User: How can an antibody grip a site that mixes arginines and glutamates with a proline- and glycine-containing loop, where much of the surface is backbone? The target is the DNA-binding response regulator paired with KdpD in Actinomycetes, possibly just one domain.

Target sequence: MRRGTEVKLTPTEWHLVEALVRRAGTLVPGAQLLAEVWGPGYENQGNYLRVYFAQLRRKLEDVPSAPRHFITEPGLGYRFEP

Starting Fv: VH: EVQLQESGPSLVKPSQTLSLTCSVTGDFVSSHLWSWIRKFPGNKLEYMGYINYIGHIYYHPSLKSRISITRDTSKNQYYLQLNSVTTEDTATYYCASHNNFVWGAGTTVTVSS VL: DIVLTQSPATLSVTPGDSVSLSCRASQSVLSSLHWYQQKSHESPRLLIKYATTLESGIPSRFSGSGSGTDFTLSINSVETEDFGMYFCQQGLSVPVTFGGGTKLEIK

The two are predicted to dock like this:
Amino acid sequence: MRRGTEVKLTPTEWHLVEALVRRAGTLVPGAQLLAEVWGPGYENQGNYLRVYFAQLRRKLEDVPSAPRHFITEPGLGYRFEP
Amino acid sequence: EVQLQESGPSLVKPSQTLSLTCSVTGDFVSSHLWSWIRKFPGNKLEYMGYINYIGHIYYHPSLKSRISITRDTSKNQYYLQLNSVTTEDTATYYCASHNNFVWGAGTTVTVSS
Amino acid sequence: DIVLTQSPATLSVTPGDSVSLSCRASQSVLSSLHWYQQKSHESPRLLIKYATTLESGIPSRFSGSGSGTDFTLSINSVETEDFGMYFCQQGLSVPVTFGGGTKLEIK
């Protein structure tokens, strides 16, 4: 519910948010997040994470290009900041 | 609360096709990653495959020529089909949610003439 | 394939003992390692997910540790209801694999 409009997340987006929020403040390796959300065998599909983080930022961040919550640590992983 | 229940025959003859249904309650089949797992006599577990939310499928390489996993979102079910069974396919078959780590009760299938 | 080796194969204990069960992976699975309990004629029950996270509703006497290749399930003060089979599973890479199991039995 941002800017007075209901925000709808796809099942994949929901699972990604849940995985990150369960570990709020903690860096999660991309390979582990991929396998957790998309399934075992996806650990090398980093392009999926880049696309989905961009989508989450557009839906959920006040300023998607300057995210405060959905953080990428290049070469290391991904993190949700409360 | 997600609940899973397997259904299908308990006895299948060699060379026939084993068909099992997993009925899902408490959530939508389109919202999760769903798998089939079997437990052989002697307690060995084998992860047979999965279908994910975008319809991508994985099959265990030893089963790839014989296995099919499909889903029907209108019935909230997903299915296992295993062709050309032998006595080595005798096992307890479980459906499971990968995301929630929930398993069905299991159904024992015996392959015997 | 990632091989998960569980040891010991059988662990005989008296209620009240504290025990540790080992699961070793042939290559790193990061923290994508899960522990299940299975009693006779029951479906597997998740105890620990992602190496260390205790599943809701599981008694706090269960705990998990490790990452990468070496993982441990610990049970502090075993109760009679804890006897049964324990399996680890990795969920990072295909094929998805399980350990051979550890049987926890009454001495």

Expert: The antibody has to match charge, shape and backbone hydrogen bonding together. All structures and binding effects here are predictions rather than measurements. Numbering runs sequentially along each chain; binder residues carry VH or VL, and the rest are the target's.

Initially, VH Tyr50, VH His98, VL Val94 and VL Val96 surround the target's Pro40, while CDR-L1 lies against the helical residues Ala31 and Gln32.

User: What does the first trial, VH Y53F with VL T53E, do?

Expert: Predicted affinity is higher, and this becomes the working design. In CDR-L2, VL Thr53 has no steady partner, whereas glutamate forms salt bridges with Arg22 and Arg23. In CDR-H2, VH Phe53 gives up the His15 contact and the hydrogen bond to Val37's backbone, but adds packing against Trp38. Either change could supply the gain.

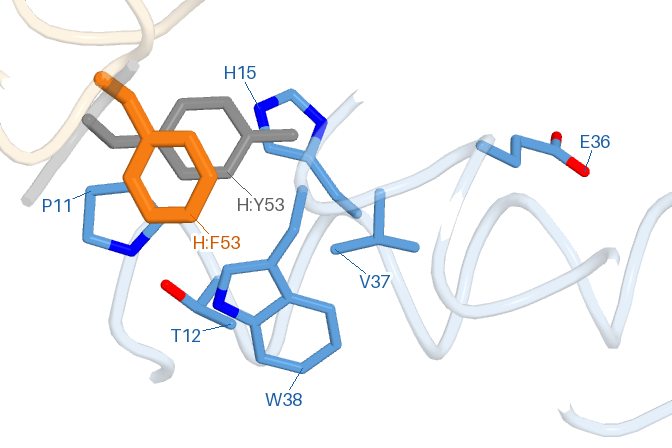
VH Y53F near Thr12, His15, Val37 and Trp38, with the old side chain gray, the new one orange and target residues blue. Each close-up shows one of several predicted models, with close polar atoms joined by dashes; the text counts only contacts that most of the models share.

User: What about VL S31V/Y50F?

Expert: The predicted effect is negative. Valine replaces a backbone hydrogen bond to Gln32 with packing. Phenylalanine stays against Glu36 but lacks tyrosine's contact with Arg23, and VL Leu30 leaves Ala31. The new packing apparently fails to repay these losses.

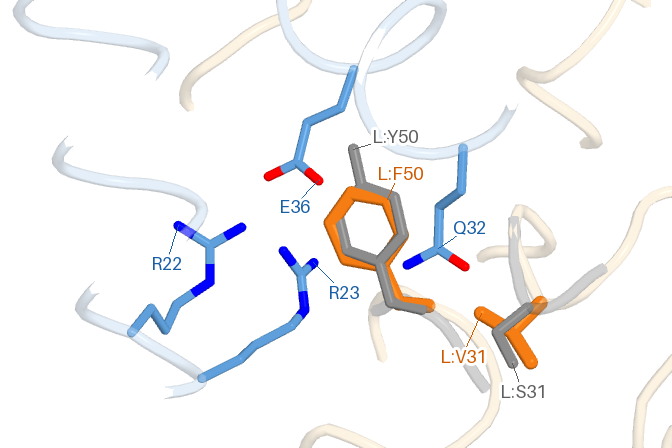
VL S31V/Y50F beside Arg22, Arg23, Gln32 and Glu36.

User: And VL K49D/V94K?

Expert: This pair is predicted to destabilize the complex greatly. At framework position VL 49, aspartate turns a like-charge encounter with Arg22 into a salt bridge. In CDR-L3, however, VL Lys94 keeps only Gly41 of valine's two partners, losing Pro40. Placing a charge beside that nonpolar ring may outweigh the new bridge.

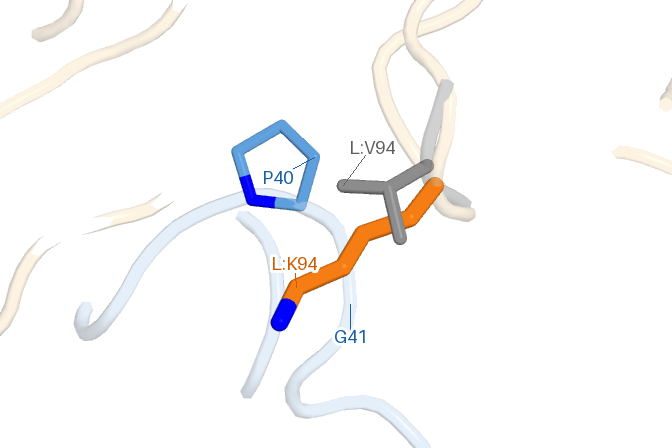
VL V94K beside Pro40 and Gly41.

User: How does VH N52D with VL S32W fare?

Expert: Predicted affinity is far lower. Beforehand, VH Asn52 hydrogen-bonds to Trp38's backbone and VL Ser32 grazes Gln32. The variant cannot be placed reliably, so its contacts are unknown. Aspartate lacks asparagine's donor group, and tryptophan may be too bulky.

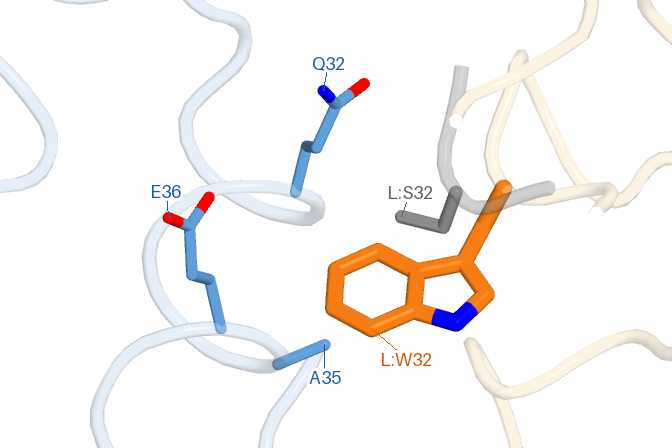
VL S32W with Gln32, Ala35 and Glu36.

User: What happens with VL G91T/V94L?

Expert: The predicted effect is positive, and both changes join the working design. VL Thr91, like glycine, only brushes Ala35 and Pro40. VL Leu94 retains valine's contacts with Pro40 and Gly41, perhaps fitting more snugly. Yet VH Ser31 and VH Asn52 lose hydrogen bonds and VH His98 leaves Pro40, so the contacts do not readily explain the gain.

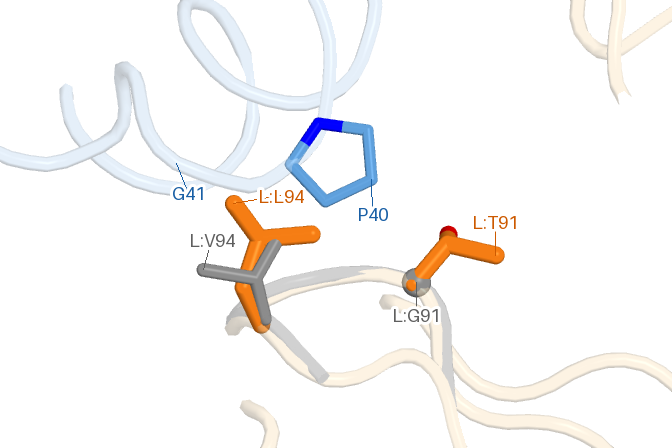
VL G91T/V94L next to Pro40 and Gly41.

User: What of VH Y50F with VL S31Y?

Expert: Predicted affinity is lower. Without its hydroxyl, VH residue 50 loses the hydrogen bond to Pro40's backbone and most of its packing there. VL Tyr31 keeps the backbone bond to Gln32 and adds packing, seemingly too little to compensate.

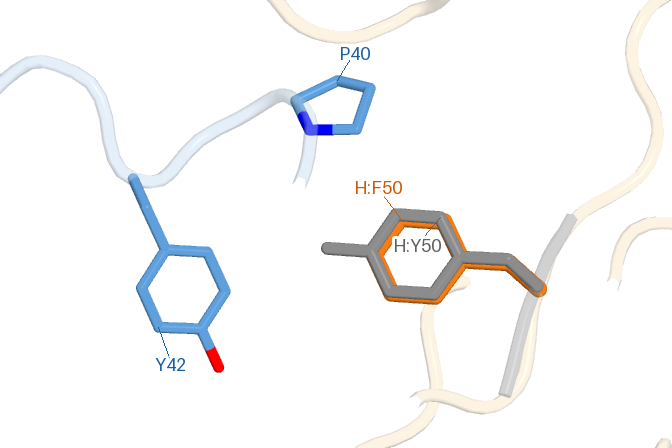
VH Y50F near Pro40 and Tyr42.

User: And VH L33F/Y50R with VL S32H/L92N?

Expert: The predicted effect is strongly negative, and no dependable binding geometry emerges. The changes remove VH Tyr50, bonded to Pro40, and VL Leu92, resting on Ala31. They also enlarge VH Leu33 and VL Ser32, which only skim the target. No single culprit can be identified.

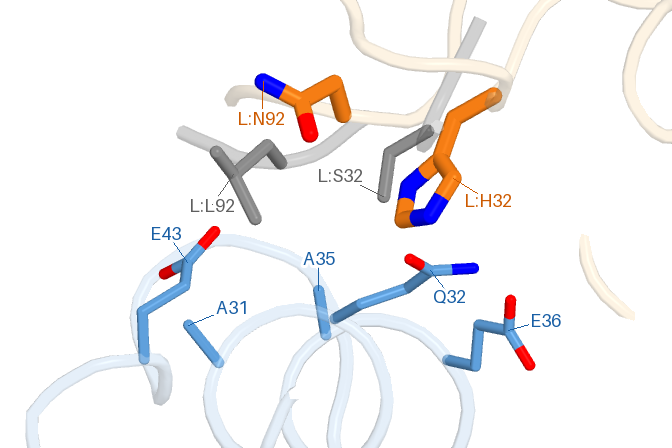
VL S32H/L92N with Ala31, Gln32, Ala35 and Glu43.

User: How about VH F53L/I54Y with VL L94Y/V96I?

Expert: Predicted affinity is much lower. VH Leu53 loses phenylalanine's hold on Trp38, and VH residue 54 trades a faint Tyr42 contact for one with Thr12. VL Ile96 still meets Pro40, but VL Tyr94 abandons Pro40 and Gly41. VH His98 also loses hydrogen bonds to the Ala35 and Glu36 backbones, suggesting a broadly disturbed fit.

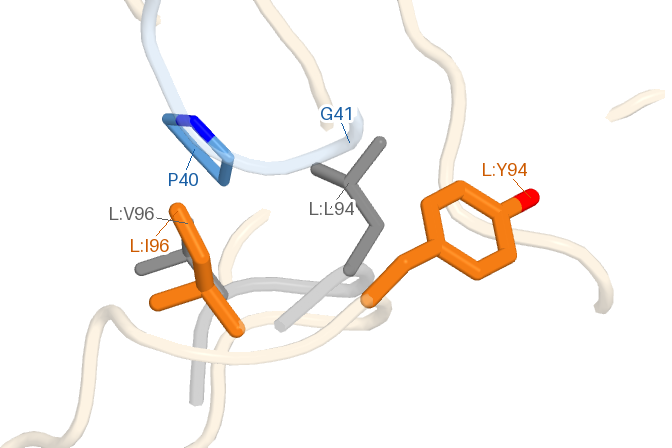
VL L94Y/V96I beside Pro40 and Gly41.

User: What does VH S31E/I54L/H56D/N100D do?

Expert: It is predicted to stabilize the complex, and all four changes enter the working design. VH Leu54 packs against Tyr42, which isoleucine scarcely reaches, while VH Asp56 preserves histidine's hydrogen bond to that tyrosine. VH positions 31 and 100 lack steady contacts before and after. Leucine's different branching may suit the ring, though this trial does not isolate it.

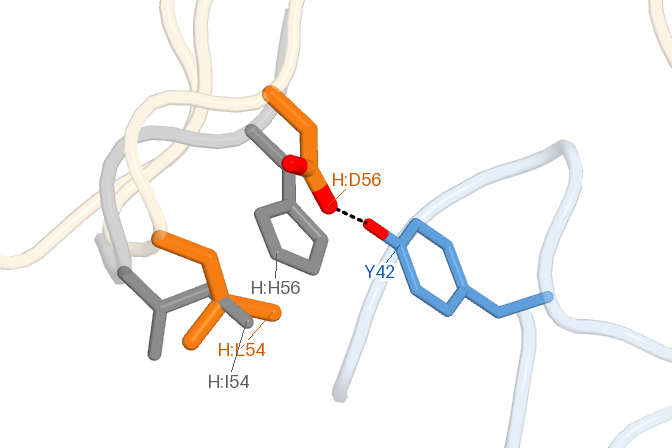
VH I54L/H56D around Tyr42.

User: And VH Y50W with VL L30W/S31T/S32F?

Expert: The predicted effect is sharply negative, with no trustworthy model of the complex. VH Trp50 lacks the hydroxyl that bonds to Pro40. In CDR-L1, two large rings may crowd the surface around Ala31 and Gln32, previously met by leucine and two serines.

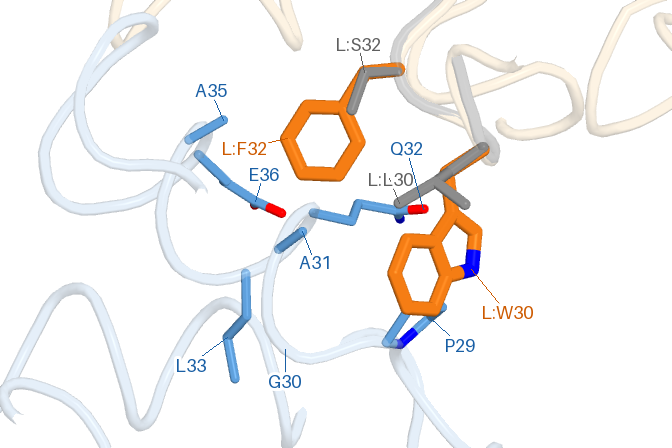
VL L30W/S32F laid onto the earlier design's pose, near Pro29, Ala31, Gln32 and Ala35.

User: What about VH H32T with VL S32L/S93A/L94I?

Expert: Predicted affinity is far lower. VL Leu32 gains packing against Gln32 and Ala35, VL Ala93 remains marginal, VL Ile94 keeps Pro40 and Gly41, and VH residue 32 still has no steady partner. These local contacts do not explain the drop. Elsewhere, new hydrogen bonds appear, but VH His98 loses both of its own and VL Lys49 stops packing against Arg22, possibly reflecting a shifted fit.

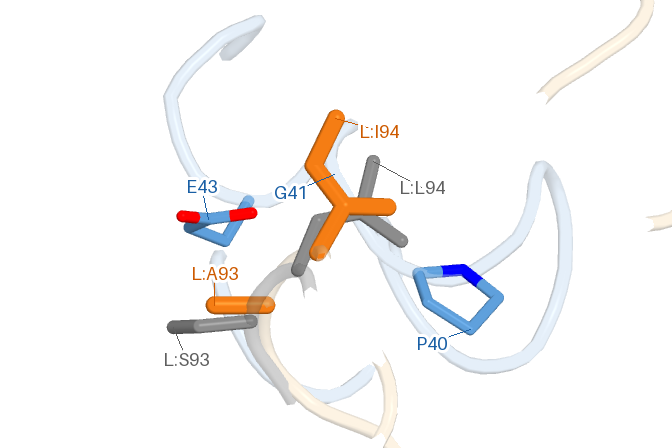
VL S93A/L94I near Pro40, Gly41 and Glu43.

User: How does VH E31A/N52Y with VL S31T/Y50L fare?

Expert: It is predicted to destabilize the complex severely, leaving the binding arrangement uncertain. In the working design, VH Asn52 bonds to Tyr42, VL Ser31 bonds to Gln32 and VL Tyr50 lies against Glu36, while VH Glu31 has no steady partner. Replacing the compact amide or the aromatic ring could be costly.

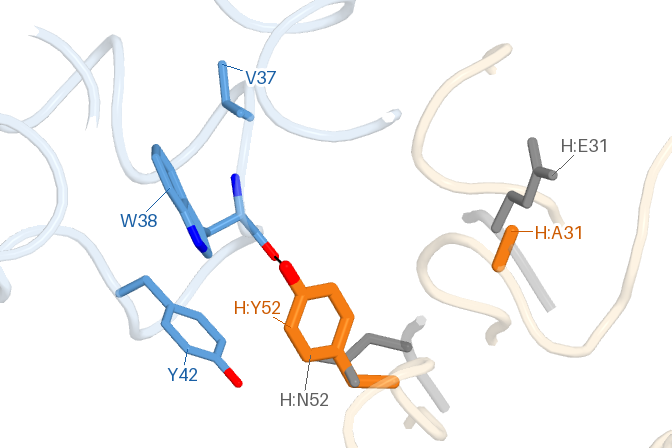
VH E31A/N52Y with Val37, Trp38 and Tyr42.

User: And VH H98F with VL L92F?

Expert: The predicted effect is negative. In CDR-H3, phenylalanine packs against Gly39 and Pro40 but cannot reproduce histidine's hydrogen bonds to the Ala35 and Glu36 backbones. VL Phe92 keeps Ala31 and adds Glu43, while VL Leu30 loses Ala31.

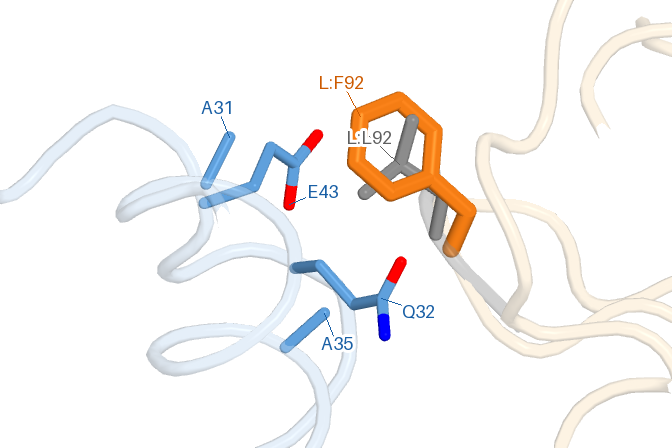
VL L92F beside Ala31, Gln32, Ala35 and Glu43.

User: What about VL T91I/L92F?

Expert: Predicted affinity is lower here too. VL Ile91, like threonine, hardly reaches Ala35 and Pro40. VH Glu31 and VH Asn99 gain contacts, but VH His98 loses its Ala35 bond. Again VL Phe92 adds Glu43 as VL Leu30 loses Ala31, suggesting that the ring displaces its neighbor.

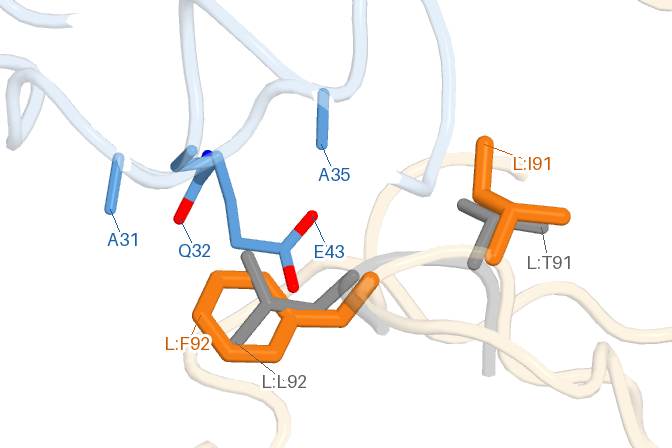
VL T91I/L92F near Ala31, Gln32, Ala35 and Glu43.

User: What does VH D56I with VL L30T do?

Expert: The pair is predicted to destabilize the complex. Isoleucine's side chain cannot hydrogen-bond to Tyr42, and VH Asn52 loses its bond there too. The shorter VL Thr30 only grazes Ala31 and Gln32. Added contacts from VH His98 and VL Leu92 apparently do not make up the difference.

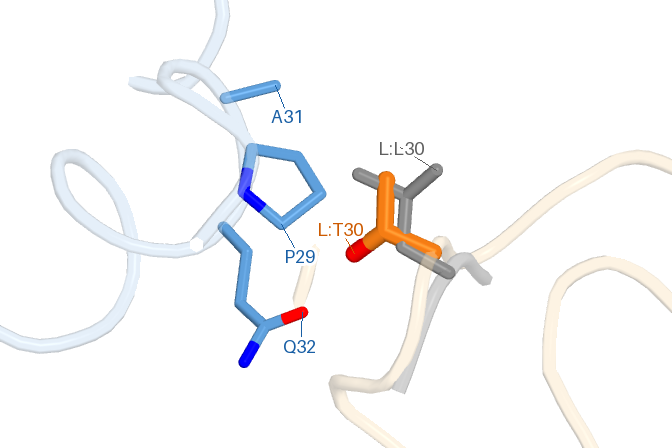
VL L30T beside Pro29, Ala31 and Gln32.

User: Which design is best overall, and what does this target want?

Expert: The best carries VH S31E/Y53F/I54L/H56D/N100D and VL T53E/G91T/V94L. Its interface is confidently modelled, and its predicted affinity is far higher than the starting design's.

Final sequence: VH: EVQLQESGPSLVKPSQTLSLTCSVTGDFVSEHLWSWIRKFPGNKLEYMGYINFLGDIYYHPSLKSRISITRDTSKNQYYLQLNSVTTEDTATYYCASHNDFVWGAGTTVTVSS VL: DIVLTQSPATLSVTPGDSVSLSCRASQSVLSSLHWYQQKSHESPRLLIKYATELESGIPSRFSGSGSGTDFTLSINSVETEDFGMYFCQQTLSLPVTFGGGTKLEIK

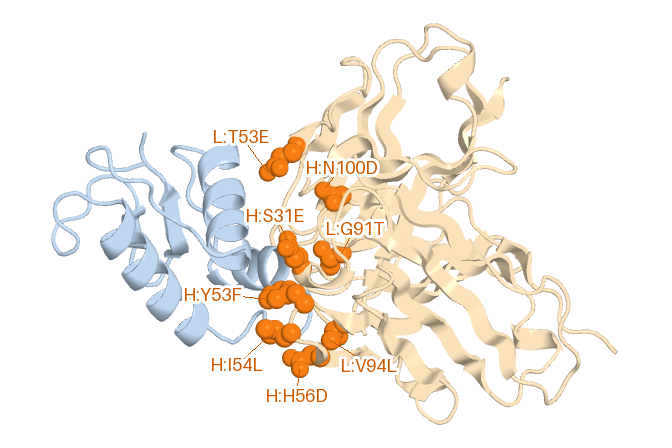
The whole final complex, with the target pale blue, the binder pale orange and side chains that differ from the start as orange spheres.

Because changes come in groups, individual preferences are inferences. The predictions favor aliphatic packing around Pro40 from VL Leu94 and VL Val96, and around Ala31 from VL Leu30 and VL Leu92. They favor VH Phe53 against Trp38, VH Leu54 against Tyr42, VL Tyr50 against Glu36, and an acidic VL residue 53 facing Arg22 and Arg23.

They also favor keeping hydrogen-bonding groups: VH Tyr50 and VH His98 for the target's backbone, VH Asn52 and VH Asp56 for Tyr42, and VL Ser31 for Gln32. They argue against stripping those groups, enlarging VL Ser32, putting aromatic rings at VL 30, 92 or 94, or placing lysine at VL 94.